Lecture notes: a minibinder against a PTS sugar transporter subunit IIA

The target is a PTS sugar transporter subunit IIA from Selenomonadaceae, possibly one domain of a longer protein. Such subunits help pass phosphate along to sugars as bacteria import them. The binder is a minibinder of 63 residues. Nothing here was tested at the bench: the structures and the effects on binding are all model predictions.

Target sequence: MKMIFVANEHLATALQESLAGYFDRPDTAAVDFCYPDHEAGTRRLAKILSEALDRNPAENFLILADTFGSTAYNETSLLLSRTGLSGRAVVVTGMNLPMAIKYYGLKDAVSLGYLHELQEDAAKESYAG

Starting design: MPLKISTEEFIETAAEVAKKLKDFNGSEKDQLKYFLTAPDEVLEEALERISRREREELKRRKR

This is the structural model for those sequences.
Amino acid sequence: MKMIFVANEHLATALQESLAGYFDRPDTAAVDFCYPDHEAGTRRLAKILSEALDRNPAENFLILADTFGSTAYNETSLLLSRTGLSGRAVVVTGMNLPMAIKYYGLKDAVSLGYLHELQEDAAKESYAG
Amino acid sequence: MPLKISTEEFIETAAEVAKKLKDFNGSEKDQLKYFLTAPDEVLEEALERISRREREELKRRKR
Repeated sequence: MKMIFVANEHLATALQESLAGYFDRPDTAAVDFCYPDHEAGTRRLAKILSEALDRNPAENFLILADTFGSTAYNETSLLLSRTGLSGRAVVVTGMNLPMAIKYYGLKDAVSLGYLHELQEDAAKESYAG
Repeated sequence: MPLKISTEEFIETAAEVAKKLKDFNGSEKDQLKYFLTAPDEVLEEALERISRREREELKRRKR
């Protein structure tokens, strides 16, 4: 899986840099959604997804987002829907360094379907709607 | 301080820590699933084990 950080302002880049303190040259991308031009973030994310699929048409995506409902989260979700990639991606919210370490270290040892299932179970427990 | 962990070493250590903390009846995939959802203390244990191994290896090389 290709791991991508998305967040408002500069948090995605900061977490990507911090992760490099734990793994040697981790293979990730980061997209900062900076006010007022968050469309530039969307265009960069689209380019990252397209280039990854050019290299490996069967690529899956693990996307770590800052918070549920942020600009970064909403733009990422809309882009995945618009491009038909929602079934090939997991978007994990509440991103922090412990999560980045765990997900990067284990992303190729667990299945995309299980990550989707874990996320669905967490959503049911946190909200009854 | 950077650790420069390989993903192979991380996966092995995560499985070891999960196995020690849970009944030993799960597959490696089940152990790694537990590790992903476990409290941050479980991650800290795995990182401490890796750090300890690196310190011991450095001592052996400085003899």

In the modelled starting complex, the binder's first residues form a loop that runs along target G21 and Y22, pairing backbone to backbone. Helix 1 follows, with F10 set among target F23, I101, K102, G105 and L106. Helix 2 brings L32, F35 and L36 to target L106, and the backbones of L36 and A38 hydrogen-bond to target K102. Helix 3 places D40 and L43 by target P98, and L47 by target Y22. The surface is largely greasy, with K102 as a charged neighbour.

Each variant below was built on the parent, meaning the best design so far. When substitutions arrive together, the outcome belongs to the set.

1. The first variant was S6I + F35Y. In the parent, S6, in the loop before helix 1, only grazed target F23, while F35 on helix 2 lay against target K102 and L106. Predicted affinity class for S6I + F35Y: severely compromised. The parent stayed. The model gave no reliable placement, so there are no new contacts to read. One possible reason is that tyrosine's added hydroxyl suits the greasy side of target L106 poorly.

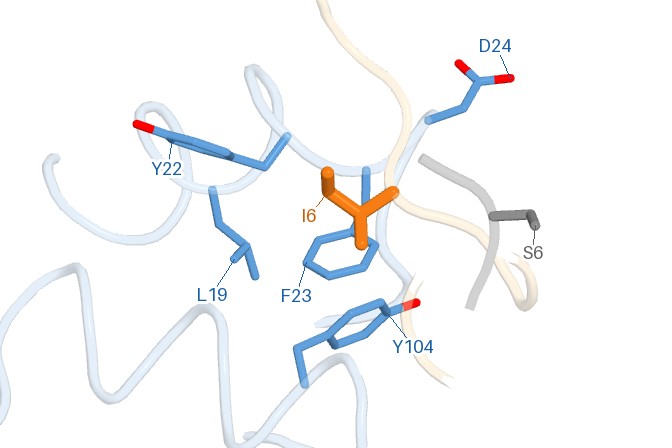
S6I, with the variant laid onto the earlier design's pose: old side chain gray, new one orange, and target residues including Y22, F23 and Y104 blue. In every panel, a dashed line is a polar contact in that particular model; some don't hold up in repeat predictions, and the text doesn't count them.

2. Next came F10L + L36I. F10, on helix 1, touched target F23, I101, K102, G105 and L106. L36, on helix 2, touched target K102, Y103 and L106, and its backbone hydrogen-bonded to K102. What F10L + L36I does, basically, is reduce predicted binding by a large amount. The parent stayed. Again no trustworthy pose emerged. Leucine is smaller than phenylalanine and lacks its ring, so F10L may have left space unfilled, though L36I could equally be at fault.

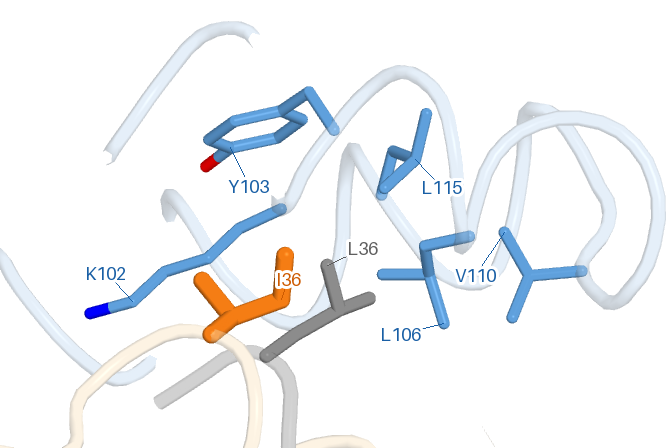
L36I near target K102, Y103, L106, V110 and L115.

3. This variant was I5T + A14S. I5, in the first loop, covered target Y22 and F23 and paired with Y22 through its backbone. A14, on helix 1, made only slight contact with target L106. Logged I5T + A14S. Predicted affinity for the target: greatly worsened. The parent was kept. The new complex could not be placed with confidence. Threonine is smaller and more polar than isoleucine, which probably suits two aromatic neighbours less well.

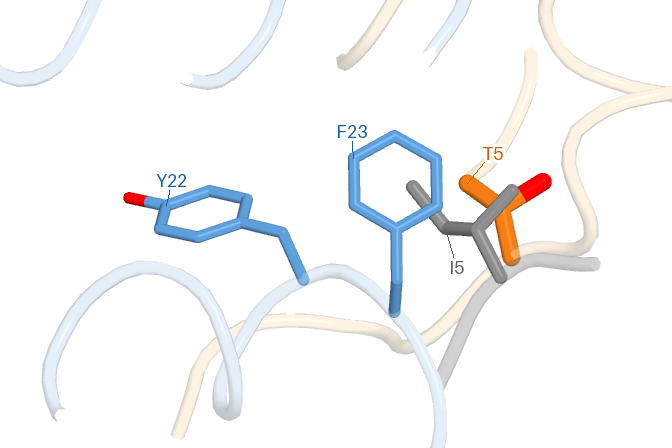
I5T beside target Y22 and F23.

4. L32F + F35M changed two helix 2 residues. L32 rested on target L106, and F35 on target K102 and L106. Predicted affinity class for L32F + F35M: compromised. The parent stayed. F32 reached further, touching target L106, A109 and V110, but M35 kept only L106. Nearby, K33 left target Y114 and L36 lost its backbone hydrogen bond to K102. The larger ring at 32 may have gained its contacts at the neighbours' expense.

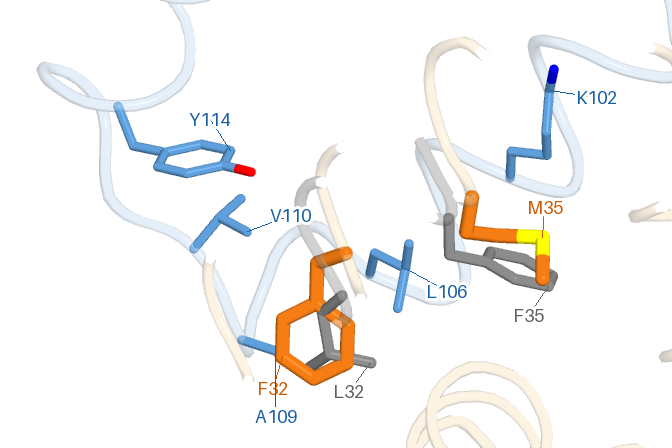
L32F and F35M near target K102, L106, A109, V110 and Y114.

5. L3F + L47K came next. L3, in the first loop, paired with the backbone of target G21 and touched target Y22. L47, on helix 3, also lay against Y22. What L3F + L47K does, basically, is cut predicted binding sharply. The parent was retained. The model offered no dependable pose. A likely contributor is the lysine, which puts a charge where a greasy side chain had met an aromatic one.

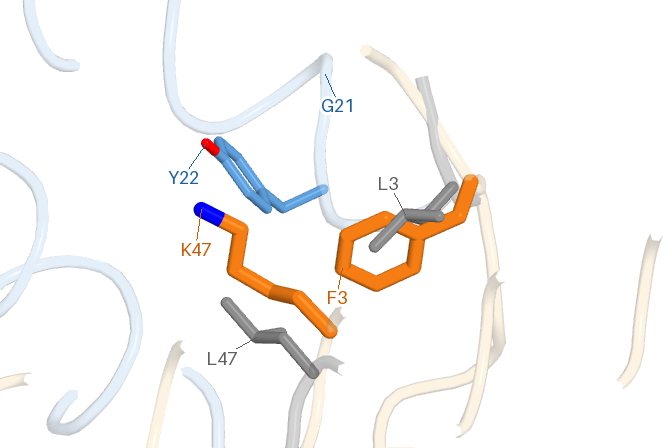
L3F and L47K around target G21 and Y22.

6. In I11M + F35W, the helix 1 residue I11 had touched target L106 and A109, and F35 had touched target K102 and L106. Logged I11M + F35W. Predicted affinity for the target: much worsened. The parent stayed. With no settled pose, the contacts cannot say which substitution mattered. Tryptophan is bulkier than phenylalanine, and may simply be too large for that spot.

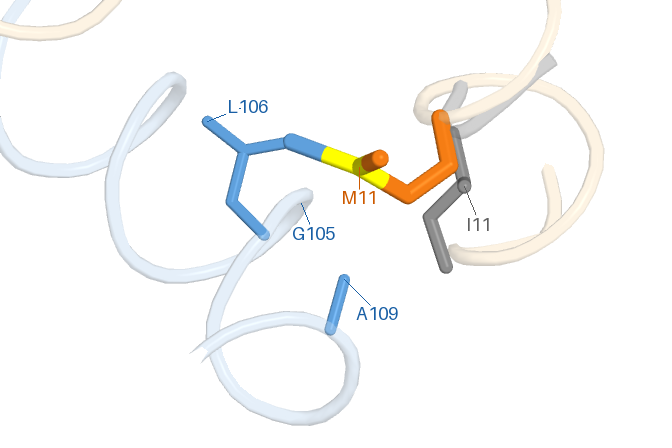
I11M near target G105, L106 and A109.

7. I11E + K33N returned to position 11 and added K33, a helix 2 residue that sat against target Y114. Predicted affinity class for I11E + K33N: essentially unaltered. The parent was kept. E11 still touched target L106 and A109. N33 stayed on target Y114 and gained a hydrogen bond to it through its own backbone. Position 11 apparently tolerates a charge, perhaps because it is partly open to water.

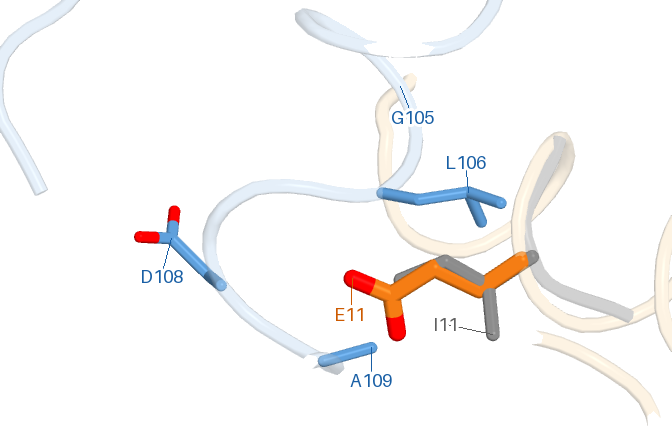
I11E near target G105, L106, D108 and A109.

8. I5M + I11R revisited two positions. I5 lined target Y22 and F23, and I11 touched target L106 and A109. What I5M + I11R does, basically, is boost predicted binding. This variant became the new parent. M5 and R11 kept the contacts of the residues they replaced. Elsewhere, T7 gained target G105 and L47 gained target I101, while F35 lost L106. Methionine is still greasy, and arginine's long chain can cover a greasy patch while its charge stays in water; neither effect can be credited separately.

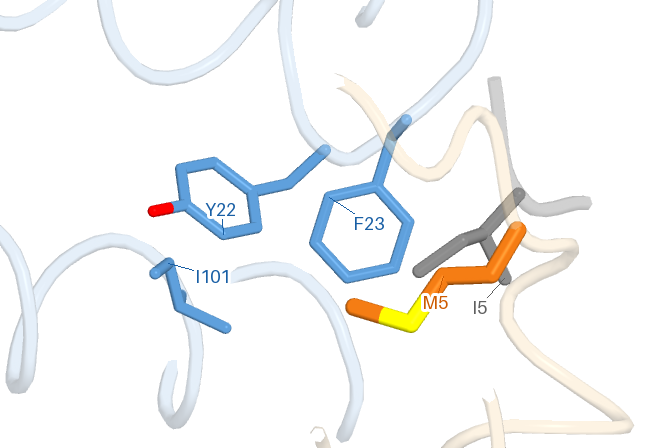
I5M near target Y22, F23 and I101.

9. A14Q + K29Q was built on that new parent. A14 grazed target L106, and K29, early in helix 2, grazed target Y114. Logged A14Q + K29Q. Predicted affinity for the target: far worse. The parent stayed. Q14 had no lasting contact, and Q29 hydrogen-bonded to target Y114 through its backbone. R11's side chain gained a bond to the backbone of target G105, and D40 a salt bridge to K102. Yet F35 and L36's backbone bond both left K102, and L47 left I101. Glutamine is much larger than alanine, and may have crowded helix 1.

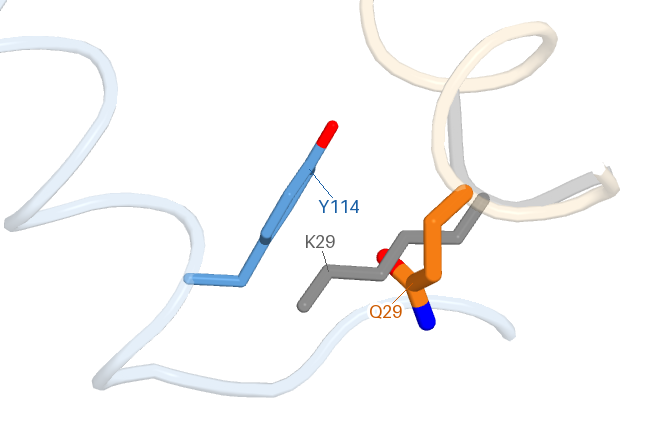
K29Q beside target Y114.

10. F35Y + D40Y followed. In this parent F35 touched target K102, and D40, at the start of helix 3, touched target P98. Predicted affinity class for F35Y + D40Y: heavily compromised. The parent was kept. No credible pose resulted. F35Y had also been part of an earlier losing pair, which adds suspicion but not proof. D40Y meanwhile trades a small acid for a bulky ring, a large change in itself.

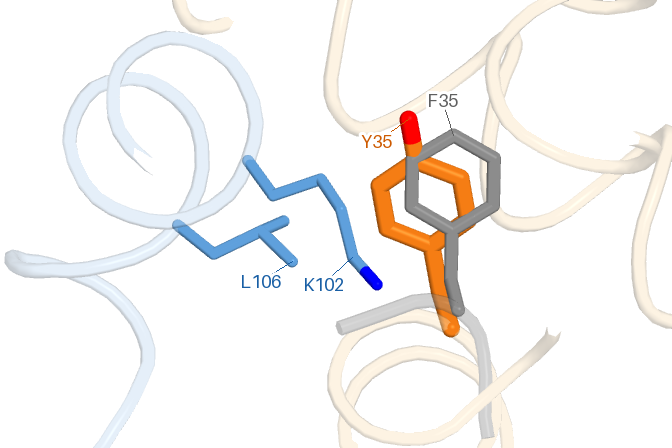
F35Y near target K102 and L106.

11. L36F + L43I altered two greasy residues. L36 touched target K102, Y103, L106 and L118, with its backbone bonded to K102. L43, on helix 3, touched target P98, I101 and K102. What L36F + L43I does, basically, is weaken predicted binding considerably. The parent stayed. F36 kept its contacts and added target Y114 and L115, but I43 held only K102, and A38 lost its backbone bond to K102. More contact at one position evidently did not offset what was lost around it.

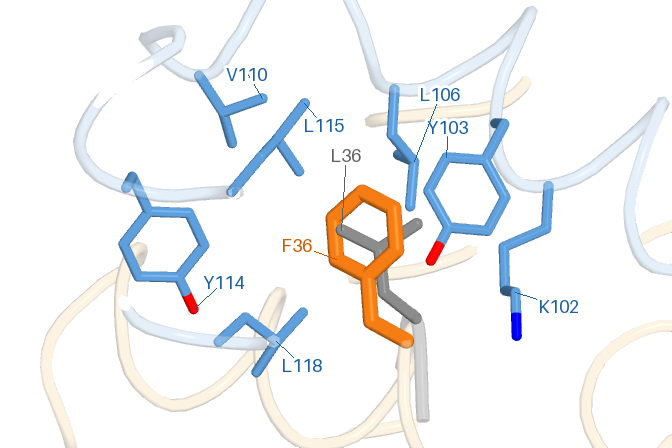
L36F among target K102, Y103, L106, V110, Y114, L115 and L118.

12. T7V + K29E came next. T7, at the start of helix 1, lay against target F23, Y104 and G105, while K29 lightly brushed target Y114. Logged T7V + K29E. Predicted affinity for the target: improved. This variant became the parent. V7 kept all three contacts, and E29 brushed target A109 and V110 instead. F35 regained L106, while K33 and L36 left L118. Valine is greasier than threonine, which plausibly suits the aromatic neighbours, but K29E may share the credit.

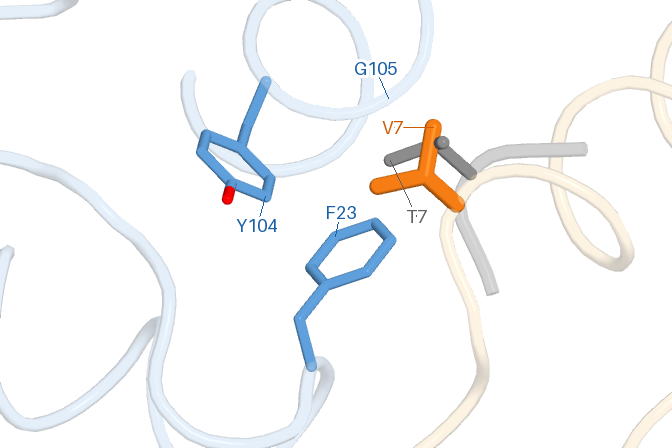
T7V near target F23, Y104 and G105.

13. K4R + L32R brought in two arginines. K4, in the first loop, hydrogen-bonded through its side chain to the backbone of target A20, and paired backbone to backbone with target Y22. L32 rested on target L106. Predicted affinity class for K4R + L32R: strongly compromised. The parent stayed. R4 kept the Y22 pairing but lost the A20 bond. R32 touched target L106 and A109 and bonded to A109's backbone, while R11 left L106. A charge facing target L106 in place of leucine is a likely cost.

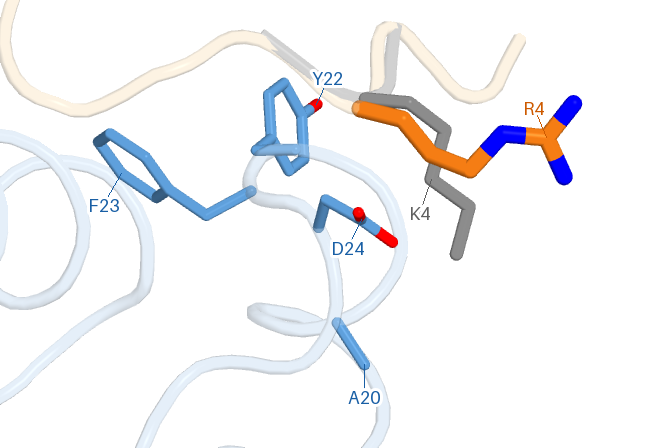
K4R near target A20, Y22, F23 and D24.

14. K19E + K33R changed K19, on helix 1 and without steady target contact, and K33, which sat on target Y114. What K19E + K33R does, basically, is reduce predicted binding. The parent was kept. E19 still touched nothing steadily, R33 stayed on Y114, and K4 even gained a backbone pairing with target G21. These contacts do not explain the loss.

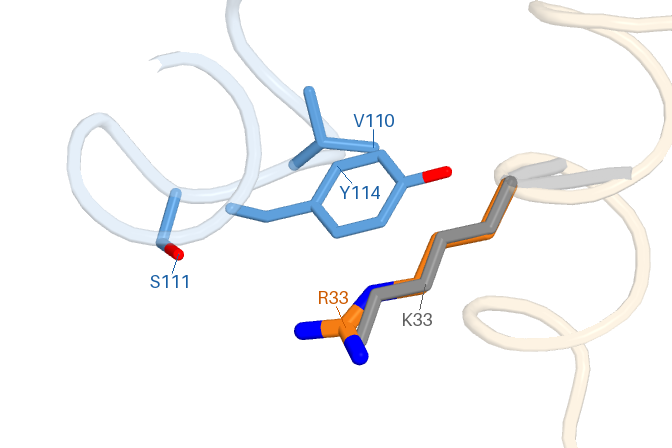
K33R near target V110, S111 and Y114.

15. K33R + L36F paired two substitutions already seen in other company. K33 touched target Y114; L36 touched target K102, Y103 and L106, with its backbone bonded to K102. Logged K33R + L36F. Predicted affinity for the target: markedly worsened. The parent stayed. R33 held Y114. F36 touched target Y103, L106, V110 and L115, but lost K102 altogether, including the backbone bond, and T37 left target L118. Phenylalanine's extra bulk may have pushed this stretch out of place.

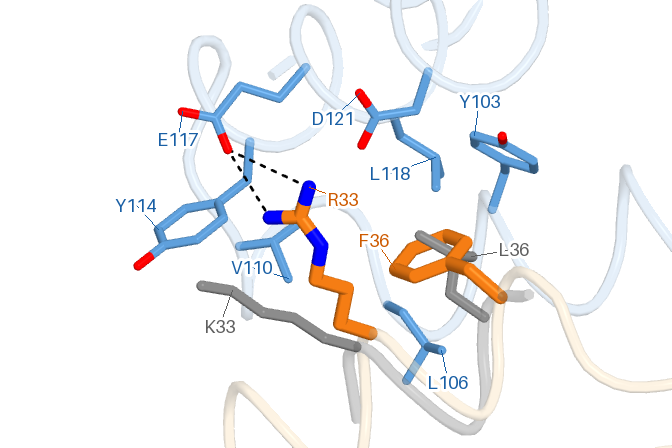
L36F and K33R near target Y103, L106, V110, Y114, E117, L118 and D121.

16. L3F + R11K followed. L3 paired with the backbone of target G21 and touched Y22, and R11 touched target L106 and A109. Predicted affinity class for L3F + R11K: about unaltered. The parent was kept. F3 only skimmed G21, K11 kept L106 alone, and K4 gained contact with G21 but lost its backbone pairing with Y22. Lysine, like arginine, is long and positive, which may be why position 11 accepted it.

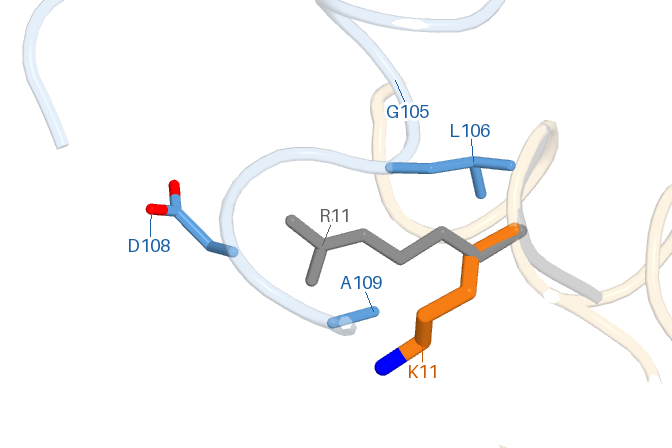
R11K near target G105, L106, D108 and A109.

17. P2L + R11Q changed P2, which sat on target G21 in the first loop, and again R11, on target L106 and A109. What P2L + R11Q does, basically, is leave predicted binding much as it was. The parent stayed. L2 made no steady contact, Q11's side chain hydrogen-bonded to the backbone of target G105, and M5 gained a backbone pairing with target D24. The new polar bonds may have balanced the lost contacts.

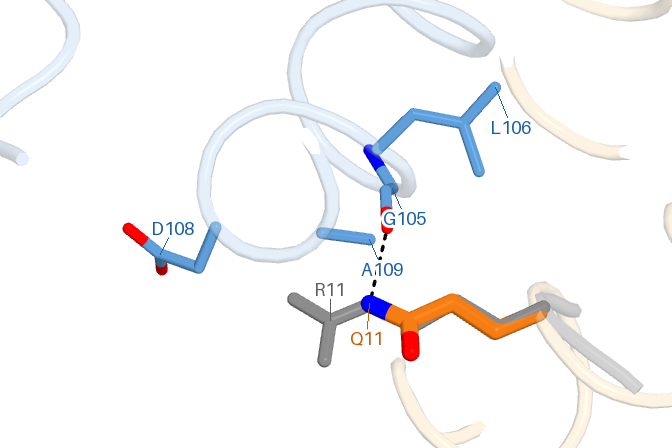
R11Q near target G105, L106, D108 and A109.

The best design overall is therefore the parent set by T7V + K29E, which also carries I5M + I11R. Its predicted binding is far better than the starting design's, and its modelled interface is confident.

Final design: MPLKMSVEEFRETAAEVAKKLKDFNGSEEDQLKYFLTAPDEVLEEALERISRREREELKRRKR

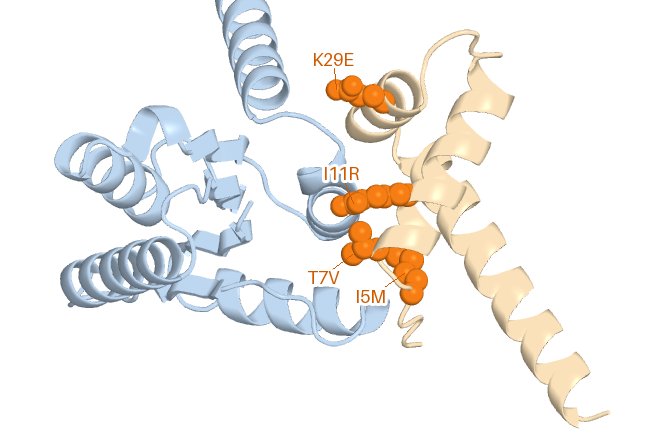
The whole final complex, target pale blue and binder pale orange, with the side chains that differ from the start as orange spheres.

What does this target want from a binder? The predictions favor a greasy core on helices 1 and 2. F10, L32, F35 and L36 gather around target L106, and F10, F35 and L36 also touch K102. Every substitution tried at these four positions sat in a losing variant, including tyrosine, tryptophan and methionine at 35, and isoleucine and phenylalanine at 36. All had partners, so the blame is shared, but keeping phenylalanine at 10 and 35 and leucine at 32 and 36 is the safer course.

Against target Y22 and F23, position 5 favors a greasy side chain: methionine was in a winning pair, threonine in a losing one. Valine at 7 was likewise in a winning pair. Leucine at 47 and 43 looks worth keeping, as does the aspartate at 40, on the evidence of one losing pair each. K4's side-chain bond to target A20 also looks worth preserving.

Position 11 is the forgiving one. Arginine came with a gain, and glutamate, lysine and glutamine with little change, so a long polar or charged side chain suits it. Position 29, at the edge, did well as glutamate and badly as glutamine, each time with a partner.

The predictions advise against charge facing target L106 at 32 or Y22 at 47, against enlarging A14, and against assuming that a bigger side chain with more contacts binds better. Arginine at 33 was in two losing pairs despite holding its contact, a reminder that contacts alone do not settle the matter.